# Shaping a minibinder for a Nocardia ML domain

Target, an ML domain-containing protein from Nocardia: MAAITGNAPYARADGYSTVHSIELSGHRPEVPDRCGVRYGAELTLAVEFTPATNARELRAEVTLTDTLGHTAPVPHGVPPDPAAAGVNCPMAAGERYTYRGLVRTLPANYPRLMSSIRMFREPLHQDLTWTLTDDSGAIAVRVQVPMTFEP

Starting minibinder: GKDSLKLLKKLFKDVKEIAEEQSKNPTEEHMEELMLIHQILRLLFLKHLPKDKRREFNDAFDAVSKEMDEAYKKGDYEKLVKAFLEFLDKLWKR

Predicted starting complex, target first:
């Protein structure tokens, strides 16, 4: 199996597609085993893949899972329509696609909350999971990224 | 320390204000934001609470997390935010 390229070698992928590359913006090079970003920053996730199966419809979801095992949805940053993110439906087996989306943990309109969080000067570790699910409920591609959110 | 307690009280006040405002218009996006804010609140509280209080508070956080998750899955956003606000009121009195 060919290695996944890109700037996030710590990311993991599964599902029925072959994942060719994973690219993250906002990556801090001095943190080799995880994606480091500041709270409130925008993170771009680009995933290049070739599906093994046709799909008529796709649904994208992004979640964050904390170190205590609790998972929350990410309300801002991933277009709900995969076509707006670069994956046209119907999706054809053997055809190469690139999904490109944004992830943001908190909206900019909570500046007092953001200030309060940053005063703790506490890095928070969470795993980001992006999942592309087809109309049969099967996982076409899933990417997991270990994240550190810096104050 | 005393500085940690001041930071926790400020964080609590800011979170409660957001939850109270979101309760006036409980949309799906607002409830997703509250669930993520709750996750951050839990992590910061448990790291900065005295060790002898962490188990009690973690149990309370677990209970409200389950209630919020169930309400979110059912689309019952008024129940979700009410559970969170009641939890914050109980947390504050401790």
């Amino acid at each position: 199996m060919a290695a996944i390229t890109g700037n996030a070698p710590y990311a993991r992928a599964d599902g029925y597609s072959t994942v060719h590359s994973i690219e993250l913006s906002g990556h801090r090079p001095e943190v080799p085993d995880r994606c480091g970003v500041r709270y409130g920053a925008e993170l771009t996730l680009a995933v290049e893949f070739t599906p093994a199966t046709n799909a008529r419809e796709l649904r994208a979801e992004v979640t964050l899972t904390d170190t205590l095992g609790h998972t929350a949805p990410v309300p801002h940053g991933v277009p709900p329509d995969p076509a707006a993110a670069g994956v046209n439906c119907p999706m054809a087996a053997g055809e190469r696609y690139t999904y490109r989306g944004l992830v943001r943990t908190l909206p900019a309109n909570y500046p007092r909350l953001m200030s309060s969080i940053r005063m703790f000067r506490e890095p928070l570790h969470q795993d980001l999971t992006w999942t592309l699910t087809d109309d049969s409920g099967a996982i076409a591609v899933r990417v997991q990224v270990p994240m550190t959110f810096e104050p | 320390g005393k500085d940690s307690l001041k930071l926790l009280k400020k964080l609590f006040k800011d979170v409660k204000e957001i939850a109270e405002e979101q309760s006036k218009n409980p949309t799906e996006e607002h409830m997703e934001e509250l669930m993520l804010i709750h996750q951050i609140l839990r992590l910061l509280f448990l790291k900065h609470l005295p060790k002898d209080k962490r188990r009690e508070f973690n149990d309370a956080f677990d209970a409200v997390s389950k209630e919020m998750d169930e309400a979110y899955k059912k689309g019952d956003y008024e129940k979700l935010v009410k559970a969170f606000l009641e939890f914050l009121d109980k947390l504050w009195k401790r």

The binder's first helix lies along the target's helical stretch from R112 to F120. Its second helix crosses the strands bearing L64, D66 and H70 to P73, and reaches loops around P107 and E122. All structures and effects on binding here come from computer prediction, not measurement. Each variant changes the current lead, initially the starting binder, and is compared with it.

## 1. What does L7V + I37F + L43I do?

Result: The variant is predicted to be very harmful. On helix 2, I43 keeps the target's D66 but loses L68, while the bulky F37 spreads onto P107, N109 and Y110. V7 adds target S116, but the binder's E17 loses its salt bridge to R112. The larger ring may disturb how helix 1 sits.

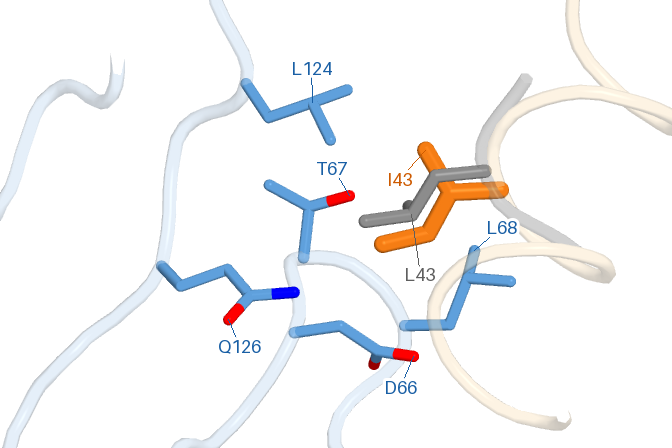
L43I beside target D66, L68 and L124, with the old side chain gray, the new one orange and target residues blue. Only one of the repeated predictions is pictured each time, with dashes for its possible hydrogen bonds; some don't hold up in repeat predictions, and the text doesn't count them.

## 2. How does L11M + H48R fare?

Result: The prediction is harmful. M11 on helix 1 extends from the target's F120 to L113 and S116, and R48 trades a hydrogen bond to E122 for a salt bridge. However, binder L36, I40 and L44 all lose some packing, which may outweigh those gains.

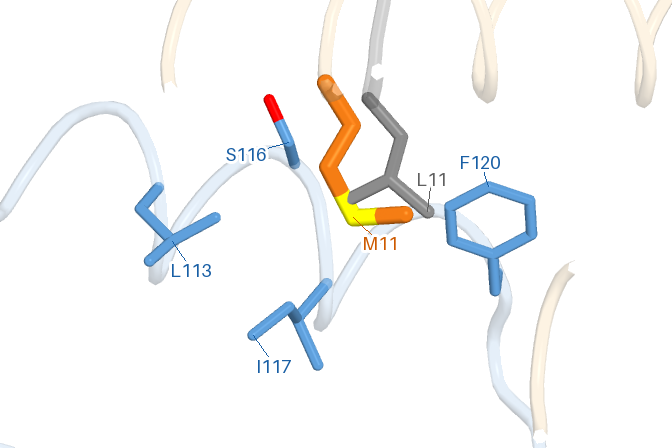
L11M with target L113, S116 and F120.

## 3. What follows from L7K + E33I?

Result: This pair is predicted to be harmless, with no real gain, so the current lead stays. K7 still lies against target M119 and F120 and adds a backbone hydrogen bond. On helix 2, I33 keeps P107 and Y110 but gives up the glutamate's hydrogen bonds, suggesting these are dispensable.

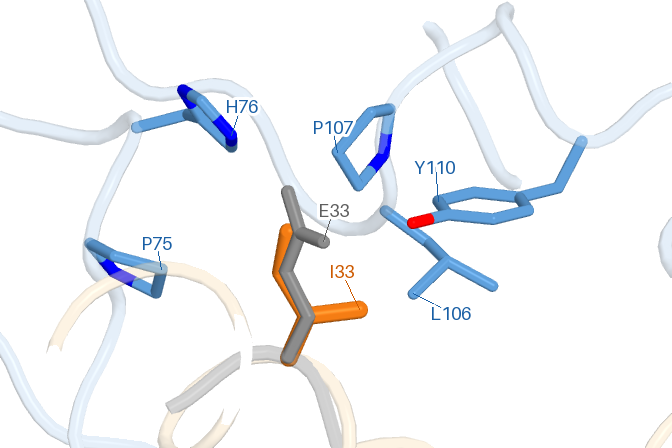
E33I with target H76, P107 and Y110.

## 4. What about L7M + Q39M + L43Y?

Result: Predicted to be helpful, this variant becomes the current lead. In mid-helix 2, M39 replaces glutamine's hydrogen bonds with packing across target L64, D66, H70, T71 and A72. A flexible, nonpolar side chain plausibly fits these strands well. Y43 keeps L68, reaches L124 and hydrogen-bonds to E122, while M7 keeps leucine's partners. No single change can claim the gain.

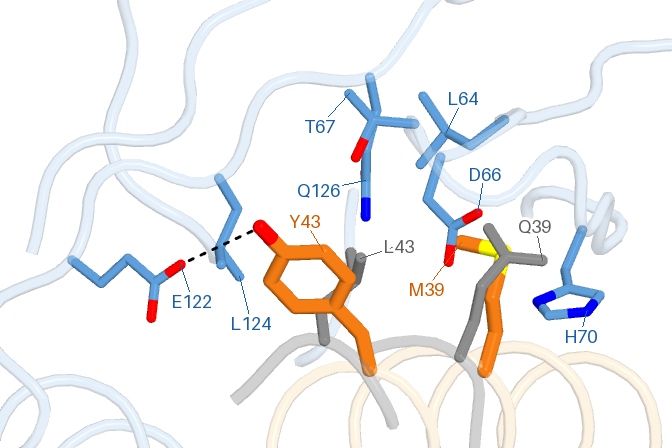
Q39M + L43Y with target L64, D66, H70, E122 and L124.

## 5. How does Q22A + M39S compare?

Result: It is predicted to be strongly harmful. A22 on helix 1 cannot make glutamine's hydrogen bond to target Y110, and the short S39 only grazes the strands that methionine covered. Binder Y43 also loses L68 and its bond to E122. Both smaller side chains probably leave gaps.

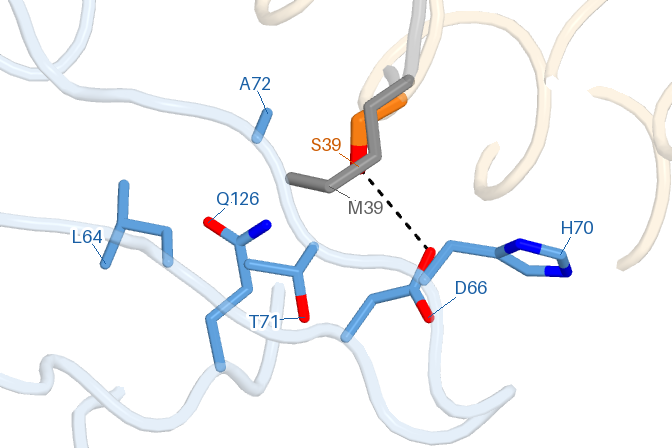
M39S with target L64, D66, H70 and A72.

## 6. What happens with L36V + L44K?

Result: The prediction is very harmful. On helix 2, V36 leaves target L64, A72 and L106 for P75 and P107. K44 gains backbone hydrogen bonds and keeps F120 but loses I117. Placing a charge against that nonpolar patch is likely costly.

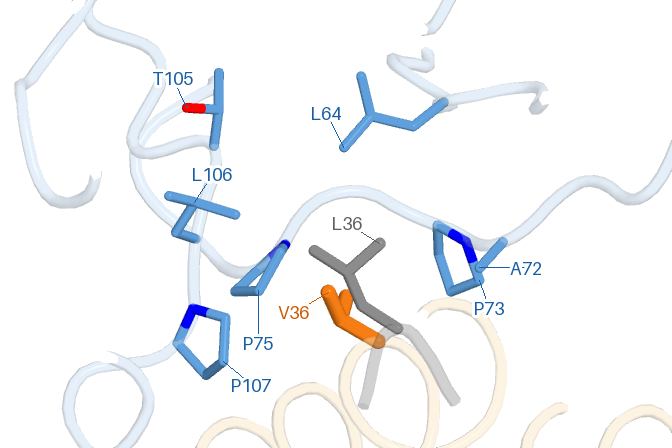
L36V with target L64, A72, P75 and P107.

## 7. What does M7Q + L8E + L44F bring?

Result: These changes are predicted to be harmful. Now polar, positions 7 and 8 both lose the target's F120, as does binder L11, and helix 1 loses its hydrogen bonds to S116. F44 reaches further, to E122 and L124, but apparently cannot compensate.

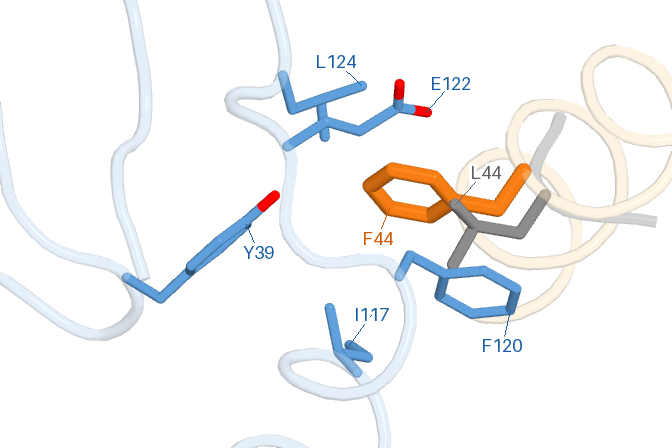
L44F with target I117, F120, E122 and L124.

## 8. Where does L8R + L11E + Y43F lead?

Result: The variant is predicted to be severely harmful. The binder shifts position, and residues 7, 8 and 11 all leave target F120, probably because charged side chains replace the leucines covering its ring. F43 still packs against L68 and L124 but lacks the hydroxyl that bonded to E122.

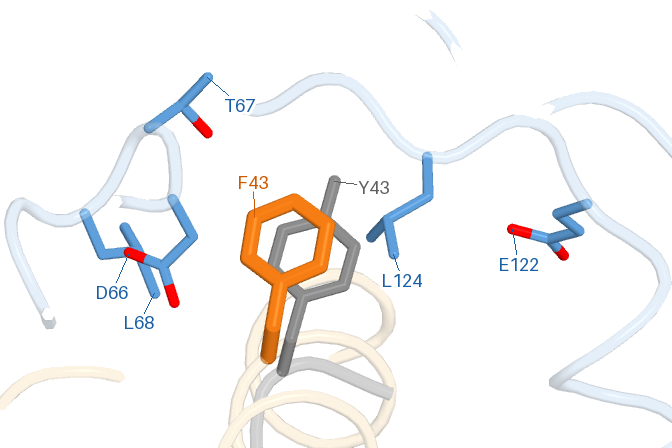
Y43F with target D66, L68, E122 and L124.

## 9. How does L36Q + H48F fare?

Result: The pair is predicted to be helpful and is carried into the current lead. Q36 exchanges packing on target L64, A72 and L106 for a hydrogen bond to the P73 backbone. Further along helix 2, F48 gives up histidine's bond to E122 and packs against both E122 and F120. The backbone bond, the more nonpolar ring or both could explain the gain.

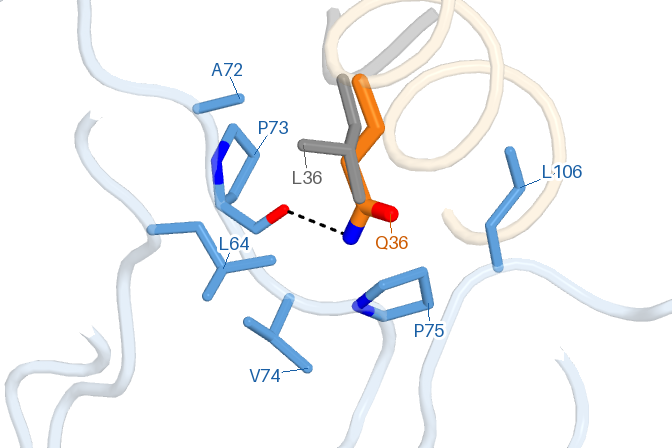
L36Q with target L64, A72, P73 and L106.

## 10. What follows from I40L + L46M?

Result: Though conservative, these helix 2 changes are predicted to be harmful. L40 keeps target I117 and adds L124, and M46 keeps L68. Binder L11 loses S116, but the contacts offer no clear explanation.

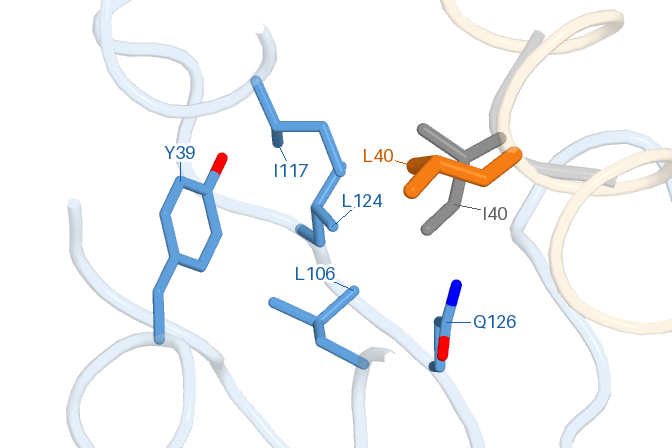
I40L with target I117 and L124.

## 11. What about D14Y + E32L + K47R?

Result: A very harmful effect is predicted. Y14 lies across target R112, L113 and S116, but helix 1 loses its hydrogen bonds to S116, perhaps through crowding. On helix 2, L32 keeps P73 and P75, while R47 retains the E122 salt bridge without lysine's packing.

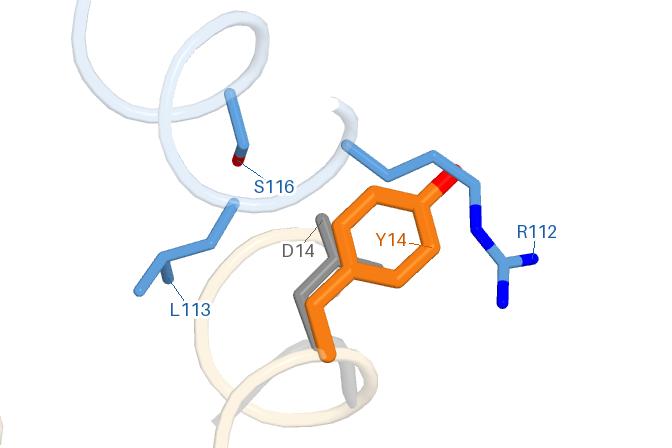
D14Y with target R112, L113 and S116.

## 12. How does D3K + K10Q + E33Y compare?

Result: The combination is predicted to be harmless but no improvement, and is not kept. Position 3 makes no lasting target contact either way, and Q10 loses lysine's bond to S116. Y33 leaves target Y110 and rests on P75, L106 and P107, a nonpolar surface that can plausibly accept a ring.

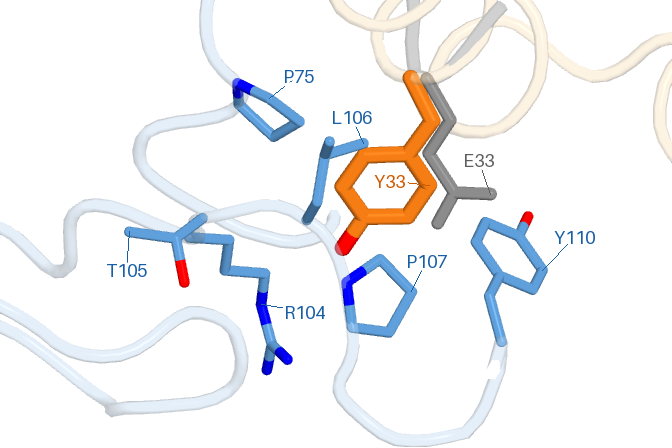
E33Y with target P75, L106, P107 and Y110.

## 13. What does M7K + L8I + I18A do?

Result: Together these helix 1 changes are predicted to be harmful. K7 and I8 keep target F120, but the small A18 loses L113. Since K7 was tolerated in variant 3, suspicion falls more on the other two changes.

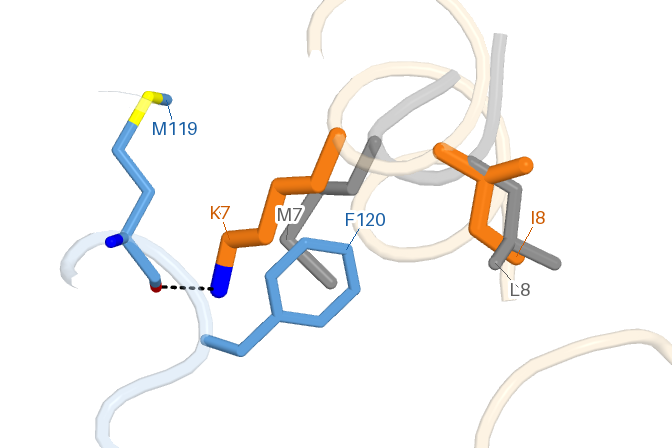
M7K + L8I with target M119 and F120.

## 14. What happens with I18V + E33Y?

Result: Predicted to be harmless, this pair performs about like the current lead, which stays. Unlike alanine, V18 reaches both target Y110 and L113, so a branched nonpolar side chain may be enough. Y33 again settles on P75, L106 and P107.

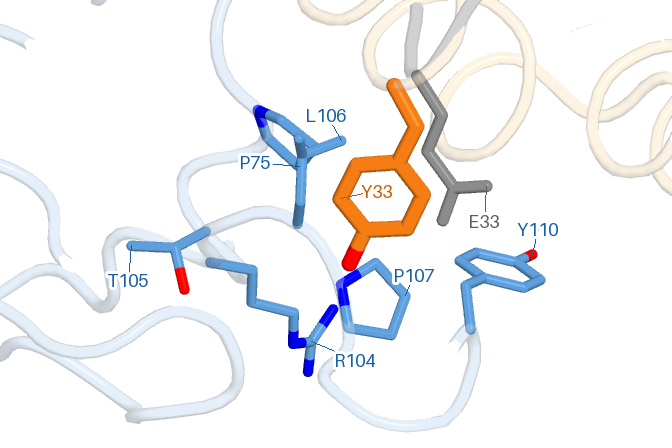
E33Y with target P75, L106 and P107.

## 15. Where does L44F + L46Q lead?

Result: The prediction is harmful. F44 adds target L124 to leucine's partners, and the polar Q46 still meets L68. The contacts say little about why, though the ring may crowd its site, or glutamine may suit L68 poorly.

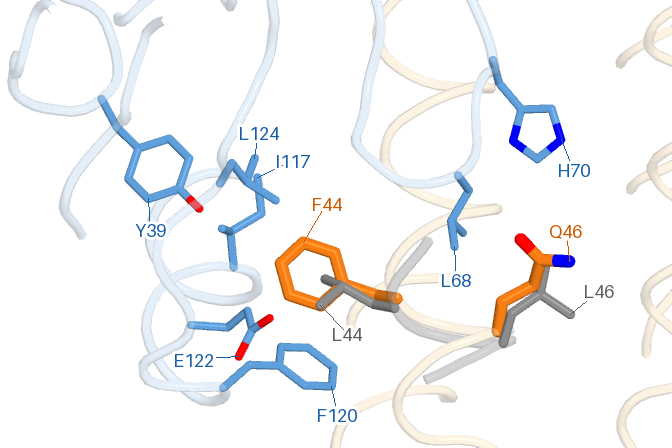
L44F + L46Q with target L68, I117, F120 and L124.

## 16. What does V15I + Q36I + L46N bring?

Result: This variant is predicted to be harmful. I15 on helix 1 makes fuller contact with target L113, but I36 trades the P73 backbone bond for packing on P73 and P75. N46 still touches L68. The lost bond or the loss of leucine at 46 may be responsible.

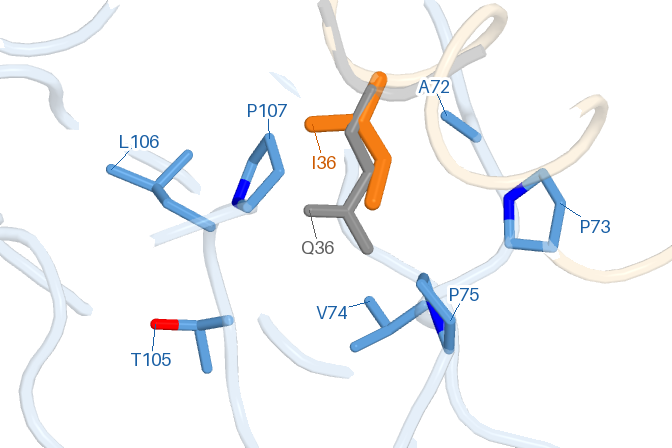
Q36I with target P73, V74 and P75.

## What does this target want from a binder?

The best design is variant 9, carrying L7M + L36Q + Q39M + L43Y + H48F. It is predicted to be far better than the start, with a confidently modelled interface.

Final sequence: GKDSLKMLKKLFKDVKEIAEEQSKNPTEEHMEELMQIHMILRYLFLKFLPKDKRREFNDAFDAVSKEMDEAYKKGDYEKLVKAFLEFLDKLWKR

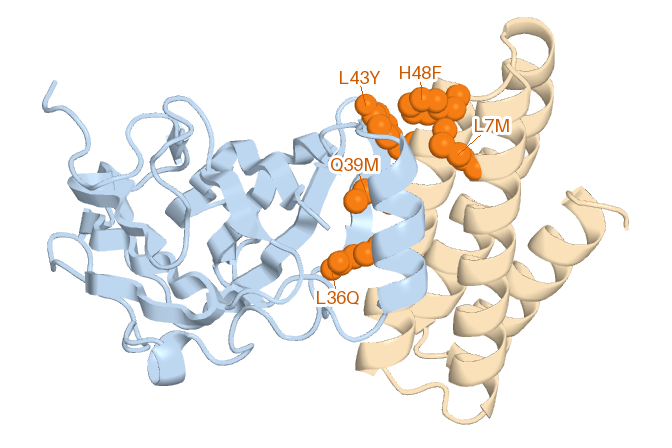
The final complex, with the target pale blue, the binder pale orange and side chains that differ from the start as orange spheres.

The predictions favor nonpolar cover for target F120 and I117, supplied by binder M7, L8, L11, I40, L44 and F48. They also favor M39 across the strands, Y43 between L68, L124 and E122, and Q36 bonded to the P73 backbone. The best design retains polar links from binder D14 to S116, E17 to R112, Q22 to Y110 and K47 to E122. Position 18 seems to need enough bulk to reach L113, whereas position 33 tolerates glutamate, isoleucine or tyrosine.

Because the changes came in groups, individual blame is uncertain. Still, the predictions argue against charges at binder positions 8, 11 and 44, very small side chains at 18, 22 and 39, rings at 14, 37 and 44, and replacing L46. Extra contacts alone do not ensure better predicted binding.